The starting design was a 69-residue minibinder with two helices, modelled against a tRNA adenosine deaminase-associated protein from Streptomyces, of which the sequence shown may be a single domain. It sat across a surface made largely of loops. All structures and binding effects described here were predicted rather than measured, and are at best plausible estimates.

Target sequence: MYFAAMLARTEDGWEASDTELDNVETLSDIADLARDNAVDDDTVLVLIEQEDTWFGIVRVDGEDDPRVYVSNAALAARSSYGAMLVDELTGRDEEGGEELGLPDLDGTEDGEPETEEDGDDTAAAEAAPFGPLGDDGLLTDLGVSGKELQSLNGDALGEIADVLGCTEVLEAVR

Starting binder sequence: SERRRLEKRLAYNRSSFASYLSFVREQIAAAGGDEEERRRLEAWEAFLERFFNKQIRKTQKKLRELAAQ

In silico complex, binder last:
């Protein structure tokens, strides 16, 4: 069981709406939904929480790249929406980049691997860590430091909403 | 602009890298003689170093390619 909501920044605070992620497959899809919900191209926070196991935050500021944080990458990777976030954090870069996660190795190759660039890209598969990952500073300007964010446990979304001053608005859609 | 977007990404990655390293090193120091917890935290630190250094190098490479246009 998971919960997802959007908090759109306004002049008076925040407006909350529940979010249907049924057709979301990538981080770009989440960013598009967030931008559709923005007020005057201002900040939108997409909050995702799976029961009491992990939470994730996607922050979208206008046309800027989305900023992503997950509270526990290993646990998030075990769910469909969390896996999408962790894949963006660990696996695929946008273009021509390196992956951290899943090298396709079959042991001995045919003798001439096609290492596209300099050959130090033969990364071993690496399990996502049991711990936070991503941009822990994404709420710092809103009053939640990276250290505080990394330390949240229990009702993390409730604590974040309290700092933002939007507890009632968020609880109305929970 | 694309250059400003990449510079922001680089700054965020560097800031988060420093933050995560500070946090995990404090936890390693606080673990004391609990070797199992310390080993877990040291594996976590090693992952953070690989992960953020890779992200920072990717962004720096894109900035260099952009400057060459």
């Amino acid at each position: 069981m998971y919960f997802a909501a959007m908090l759109a920044r306004t002049e008076d605070g925040w407006e909350a709406s529940d979010t249907e992620l049924d057709n979301v497959e990538t981080l770009s899809d989440i960013a598009d939904l967030a931008r559709d919900n923005a007020v005057d191209d201002d900040t939108v926070l997409v909050l995702i929480e799976q029961e009491d196991t992990w939470f994730g935050i996607v922050r979208v500021d206008g046309e800027d790249d989305p900023r992503v944080y997950v509270s526990n990458a290993a646990l998030a990777a075990r769910s469909s929406y969390g896996a999408m976030l962790v894949d963006e954090l660990t696996g695929r870069d946008e273009e021509g980049g390196e992956e951290l996660g899943l090298p396709d190795l079959d042991g001995t190759e045919d003798g001439e691997p096609e290492t596209e660039e300099d050959g130090d890209d033969t990364a071993a598969a690496e399990a996502a860590p049991f711990g936070p990952l991503g941009d822990d500073g994404l709420l710092t300007d809103l009053g939640v430091s990276g250290k505080e964010l990394q330390s949240l446990n229990g009702d993390a979304l409730g604590e974040i909403a309290d700092v933002l001053g939007c507890t009632e608005v968020l609880e109305a859609v929970r | 602009s694309e250059r400003r977007r990449l510079e922001k990404r680089l700054a965020y990655n560097r800031s988060s890298f420093a933050s995560y390293l500070s946090f995990v090193r404090e936890q390693i120091a606080a673990a004391g003689g609990d070797e199992e917890e310390r080993r877990r935290l040291e594996a976590w630190e090693a992952f953070l170093e690989r992960f953020f250094n890779k992200q920072i190098r990717k962004t720096q490479k894109k900035l260099r390619e952009l400057a060459a246009q």

On helix 1 of the binder, R5 and R9 formed salt bridges with target D65, R9 also reached target E94, and K8 paired with target D64. Further along, Y12 lay against target R67 and hydrogen-bonded to it, while S16 and S19 hydrogen-bonded to target D136. Binder Y20 rested on the target loop around P132, L133 and G134, F23 covered target K147 and Q150, and E26 paired with the same lysine.

On helix 2, binder W44 lay on target P129, G131 and P132, F47 on target L100, P129 and L133, and F51 on target L89, T90, L100 and L133. Binder K54, K58 and K62 met the acidic target stretch from D93 to E98.

Design 1 combined S16D and Y20R on helix 1 with K58P on helix 2, written S16->D, Y20->R and K58->P, and was strongly disfavored by the calculation relative to the start. No reliable pose emerged. Aspartate at binder position 16 would face target D136, which the serine had hydrogen-bonded, and arginine would replace a ring fitted against the target's P132–G134 loop. Proline would remove the lysine's contact with target D93 and G97 and probably disrupt the helix. Any of these could have been responsible.

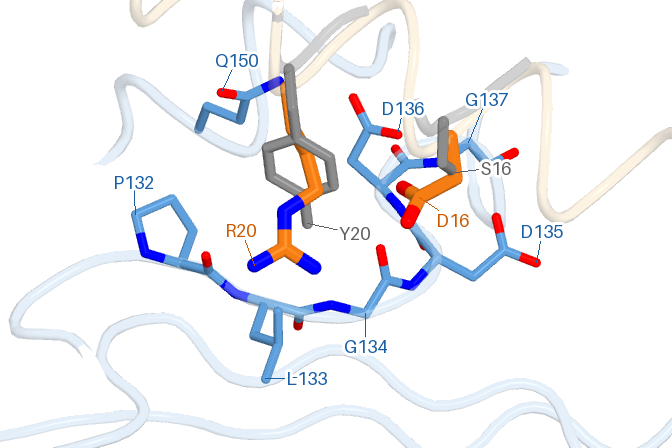
Y20->R and S16->D laid onto the earlier pose near target P132–G137 and Q150, with old side chains in gray, new ones in orange and target residues in blue. Throughout, dashed lines are the polar contacts of just the one model drawn; the text counts only contacts that most of the models share.

Design 2 carried F47->Y on helix 2, which the calculation favored. The tyrosine kept the phenylalanine's contacts with target P129 and L133 but no longer touched L100, and binder R40 gained a hydrogen bond to the backbone of target F130. A hydroxyl may suit a ring lying beside a polar loop, although no hydrogen bond from it was seen. This design became the running best.

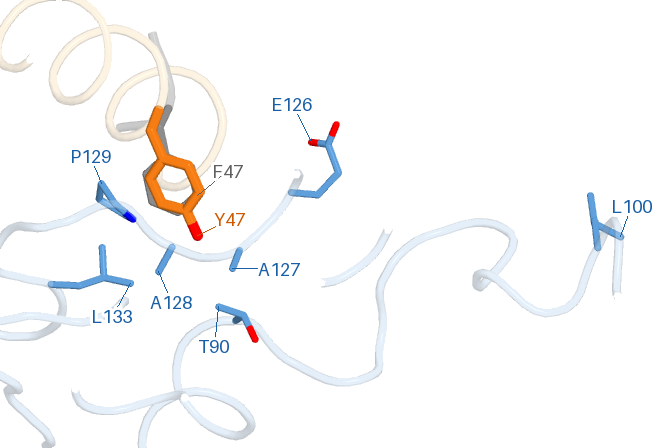
F47->Y with target T90, L100, E126–P129 and L133.

Design 3 introduced E26->R on helix 1 and was heavily disfavored against the running best. The glutamate had formed a salt bridge with target K147, whereas the variant could not be placed with confidence. Reversing the charge presumably turned an attraction into a repulsion. Although the target was acidic overall, this part of it presented a positive charge.

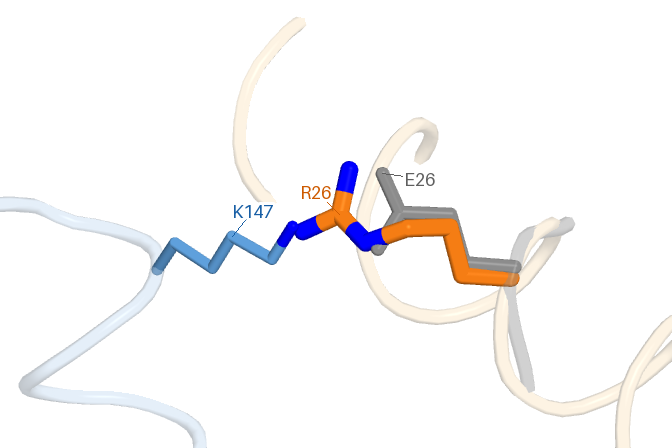
E26->R laid onto the earlier pose beside target K147.

In design 4, W44->I on helix 2 was strongly disfavored. The tryptophan had covered target P129, G131 and P132 and hydrogen-bonded to the P132 backbone; with isoleucine, the model found no convincing arrangement. Flat aromatic rings pack well against proline and glycine, and a short, branched side chain probably could supply neither that surface nor the hydrogen bond.

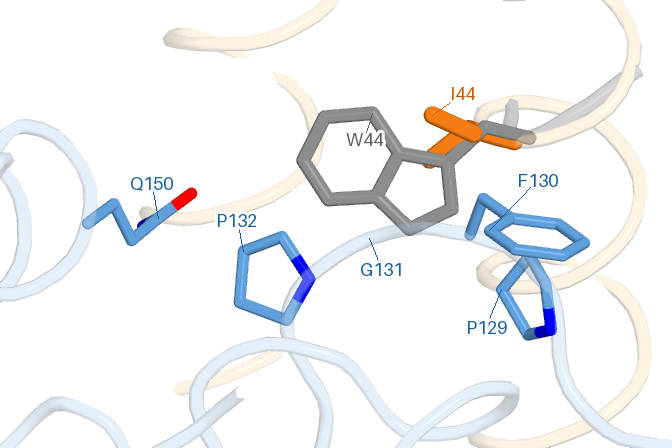
W44->I superimposed on the earlier pose, with target P129–P132 and Q150.

Design 5 brought together R25->E on helix 1 with E42->K and F51->Y on helix 2, and the calculation favored the combination. Binder positions 25 and 42 had no lasting contact with the target before or after. At position 51, tyrosine preserved the packing on target L89, T90 and L133 and added a hydrogen bond to the L89 backbone. That bond was a plausible source of the gain, but the charge swaps might also have acted through the binder's own fold. All three edits entered the running best.

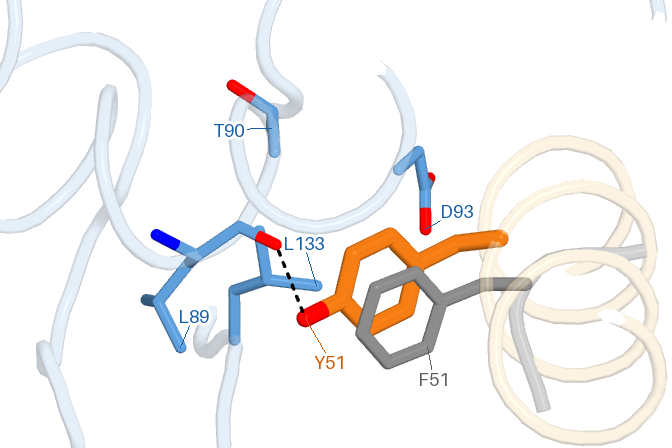
F51->Y with target L89, T90, D93 and L133.

Design 6, with F23->S on helix 1, was disfavored by a wide margin. The phenylalanine had lain across target K147 and Q150, and the serine variant yielded no dependable pose. Lysine and glutamine have polar tips, but their methylene groups offer a nonpolar surface to a ring, and serine was probably too small to cover it.

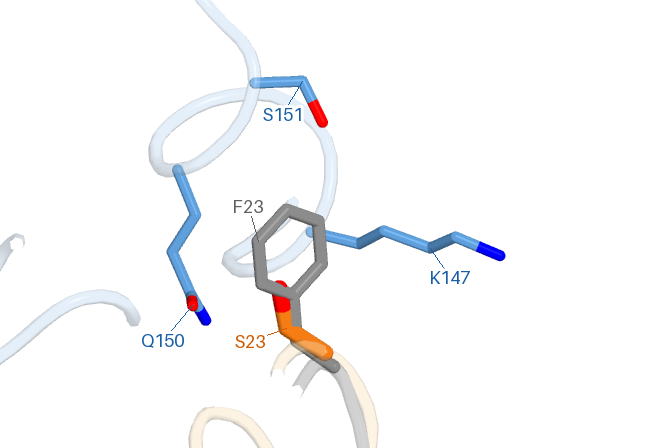
F23->S laid onto the earlier pose next to target K147, Q150 and S151.

Design 7 placed threonine at the same position, F23->T, and was also strongly disfavored. Again the binder's placement was uncertain. One more methyl group than serine apparently could not replace the ring over target K147 and Q150, and threonine's branching is also a modest liability in a helix.

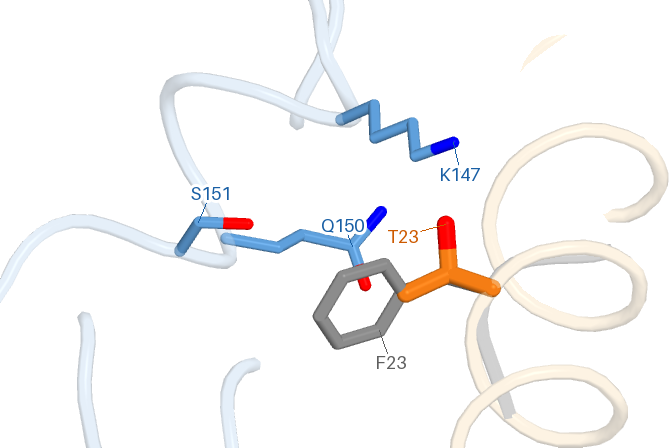
F23->T laid onto the earlier pose next to target K147, Q150 and S151.

In design 8, Y20->H on helix 1 was neither favored nor disfavored. Histidine retained the tyrosine's hydrogen bond to the backbone of target G134 and its packing on P132, L133 and Q150, but gave up packing on G134 and D136. The pose moved: binder S16 gained a hydrogen bond to target D135, while S19 lost its bond to target Q150 and W44 its bond to target P132. A smaller ring able to donate a hydrogen bond thus seemed adequate here. The running best kept tyrosine.

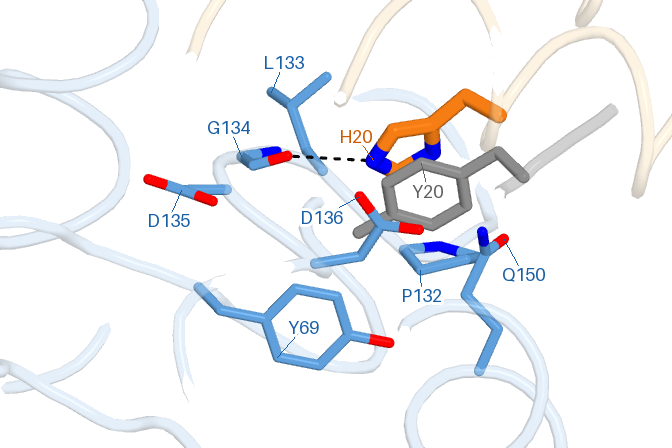
Y20->H with target Y69, P132–D136 and Q150.

The calculation strongly disfavored design 9, which carried Y51->M on helix 2. Methionine still reached target L133, but the packing on L89 and T90 and the hydrogen bond to the L89 backbone disappeared. Binder F23, W44 and Y47 also lost contacts, though Y20 gained a bond to the backbone of target L133. Hydrophobicity alone appeared insufficient, and a rigid ring may be needed to span these two parts of the target. Because ring and hydroxyl were removed together, the hydroxyl's own value remained unresolved.

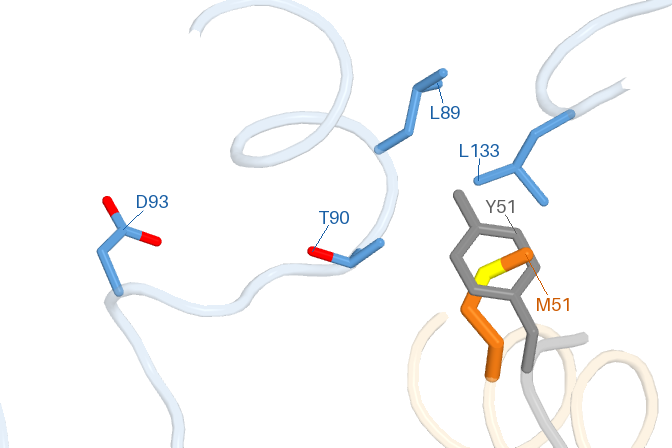
Y51->M with target L89, T90, D93 and L133.

Design 10 made the edit R9->M on helix 1 and was disfavored. The arginine's salt bridge with target D65 gave way to a glancing contact. Farther off, binder F23 came away from target K147 and W44 lost its hydrogen bond to target P132. Methionine has much of arginine's length without its charge, so the charge was probably what suited this acidic loop.

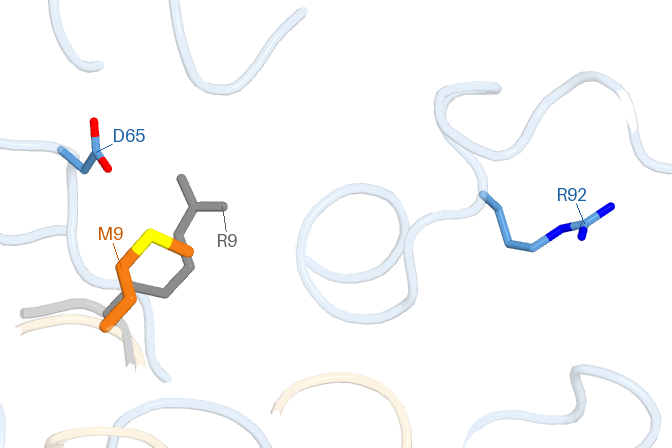
R9->M with target D65 and R92.

With K54->E on helix 2, design 11 left the calculation essentially indifferent. In the running best, the lysine no longer held any steady target contact. The glutamate came near the like charge of target E99, while binder Y12 regained a hydrogen bond to target R67 and F23 lost its packing on target K147. An exposed position may tolerate such a mismatch because solvent screens it. The edit was not retained.

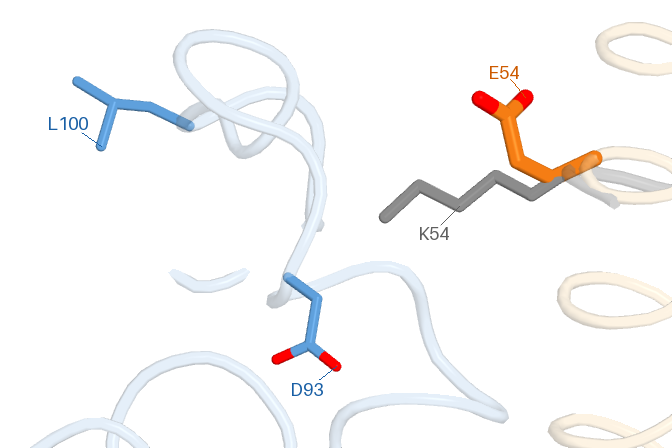
K54->E with target D93 and L100.

Design 12 carried W44->Y on helix 2 and was strongly favored by the calculation. Like tryptophan, tyrosine lay on target P129 and G131 and hydrogen-bonded to the P132 backbone, although it no longer packed on P132. The hydrogen bonds from binder S19 to target Q150 and from binder R40 to target F130 were lost, so the contacts did not account for the gain. Taken with the isoleucine result, this suggested a site for an aromatic hydrogen-bond donor, with the smaller ring perhaps fitting more easily. This design became the running best.

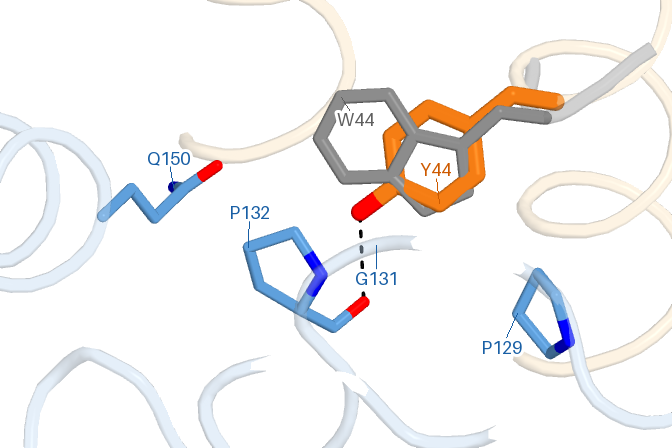
W44->Y with target P129, G131, P132 and Q150.

Design 13 combined E26->A on helix 1 with R40->H and R50->E on helix 2, and was heavily disfavored. Alanine abolished the salt bridge with target K147, and binder position 40 merely exchanged a faint contact with target F130 for one with P129. Binder R50 had paired with target E126, whereas the glutamate paired with target R92 and packed on T90. The binder shifted, losing the bond from S16 to the backbone of target D136 and the packing of F23 on target K147. The new salt bridge apparently did not compensate, but no single edit could be blamed.

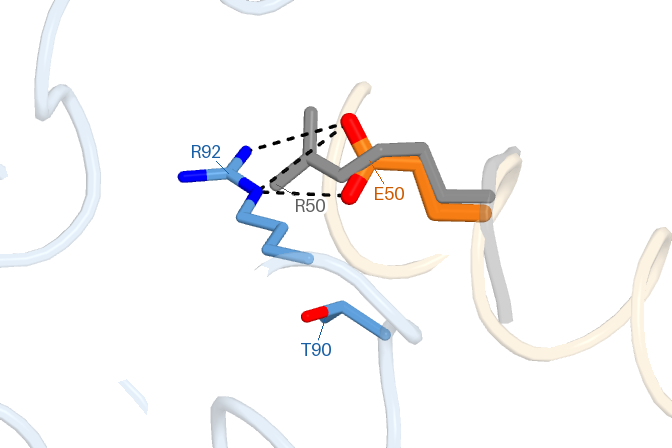
R50->E with target T90 and R92, the old binder laid onto the new pose.

In design 14, the calculation strongly disfavored Y12->F on helix 1. The tyrosine had packed on target R67, but the phenylalanine settled on target D135 in an altered pose. Binder K8 and R9 lost their salt bridges with target D64 and D65, and S16 lost its bond to the target D136 backbone, while S19 and Y44 recovered earlier contacts. The hydroxyl had hydrogen-bonded to R67 in some earlier models, though not in the running best, and may have helped to hold this end of the helix in register.

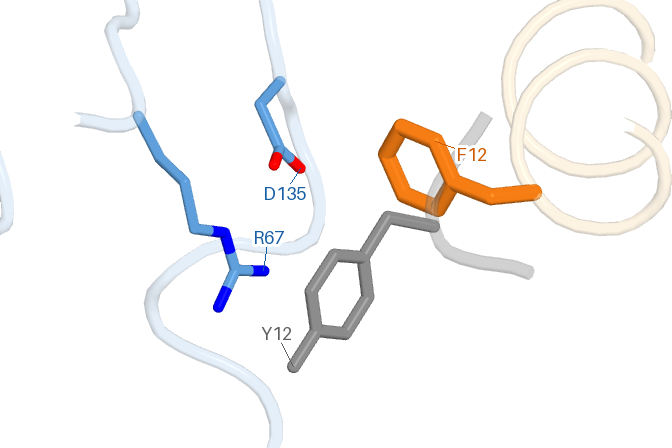
Y12->F with target R67 and D135.

Design 15 restored the starting residue on helix 2 with Y47->F and was disfavored by a large margin. The ring still packed on target P129 and L133 but lost the tyrosine's contact with E126, and binder Y20 gained a bond to the backbone of target L133. So small a change in contacts explained the size of the effect poorly. It nevertheless agreed with design 2, making tyrosine the preferred residue in two different backgrounds.

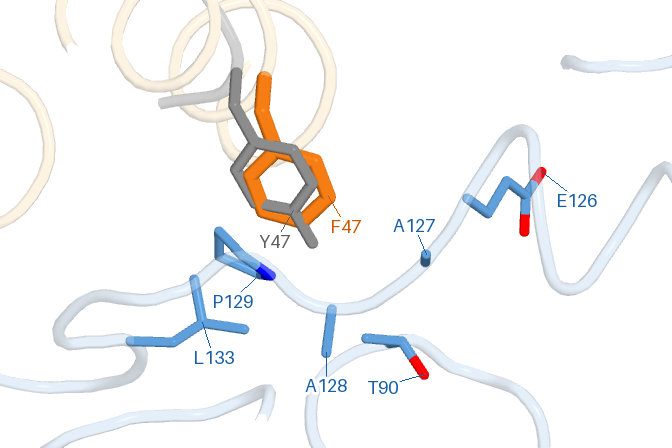
Y47->F with target T90, E126–P129 and L133.

Design 16, bearing F52->L on helix 2, was disfavored. The phenylalanine had only grazed target G134, and leucine made no persistent contact, while binder S19 gained a bond to target Q150 and F23 reached target S151. These changes offered no clear explanation. The larger ring may have supported the packing between the binder's helices.

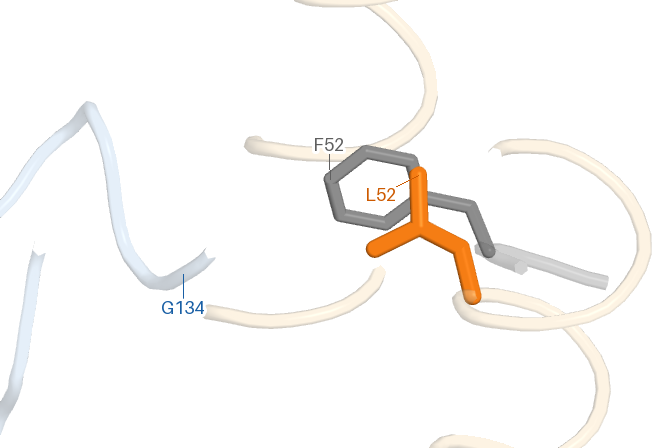
F52->L beside target G134.

Design 17 removed a helix 1 side chain altogether with F23->G, and the calculation strongly disfavored it. The packing on target K147 and Q150 vanished and the binder moved. Glycine also tends to weaken helices, but the similar results with serine and threonine pointed to the missing ring as the likely common cause.

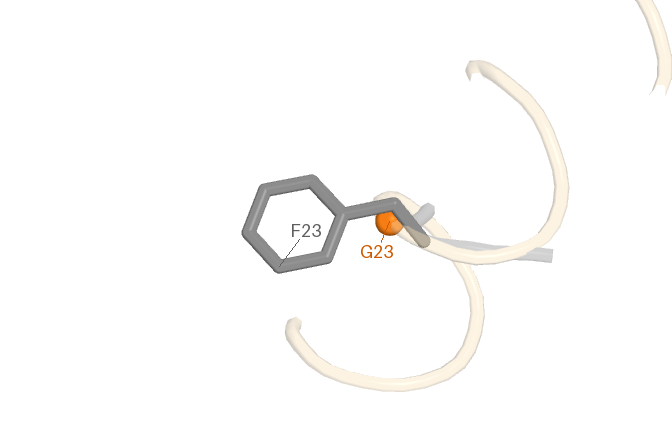
F23->G with the old binder laid onto the new pose, and no target residue near enough to be drawn.

Design 18 introduced R5->F near the start of helix 1 and was heavily disfavored. The arginine had paired with target D65, whereas phenylalanine found no stable partner. In the displaced pose, binder K8 and R9 lost their salt bridges and Y12 left target R67, although R40 and Y44 gained contacts with target F130 and P132. The basic residues seemed to work as a group in securing this end of the binder.

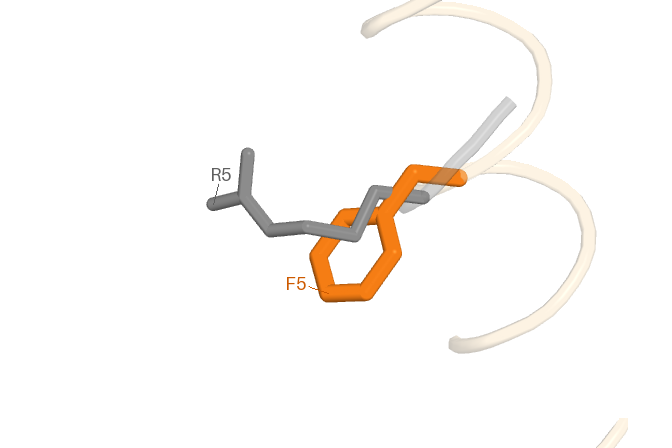
R5->F with the old binder laid onto the new pose, and no target residue within drawing range.

The best design overall was design 12, which carried R25->E, E42->K, W44->Y, F47->Y and F51->Y. The calculation strongly favored it over the start and modelled its interface with confidence.

Final binder sequence: SERRRLEKRLAYNRSSFASYLSFVEEQIAAAGGDEEERRRLKAYEAYLERYFNKQIRKTQKKLRELAAQ

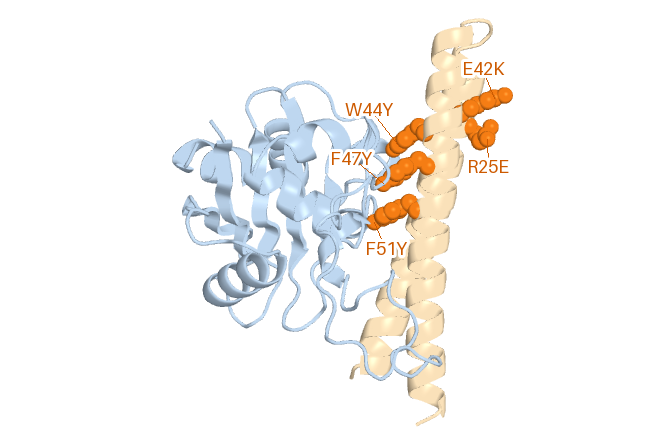
The final complex, with the target in pale blue, the binder in pale orange and the side chains that differ from the start as orange spheres.

Taken together, the predictions favored a binder with aromatic residues along the target's P129–G134 loop and the neighboring L89. Tyrosine was preferred at binder positions 44 and 47, and also at 51, where its advantage over phenylalanine was not isolated. Position 20 accepted tyrosine or histidine, both bonding to the backbone of target G134. Position 23 called for a large side chain such as phenylalanine over target K147 and Q150, and position 12 for tyrosine beside target R67. Binder S16 and S19 bonded to target D136 but were never edited alone.

Around these rings, the predictions favored charges matched to their local partners: arginine at binder positions 5 and 9 facing target D65, and glutamate at 26 facing target K147. Binder K8 and R50 paired with target D64 and E126 in the same way, though without separate tests, while position 54 tolerated either charge. The changes to avoid, according to the calculation, were replacing interface rings with small or aliphatic side chains, removing the hydroxyl at position 12 or 47, exchanging F52 for leucine, and neutralizing or reversing the paired charges on helix 1.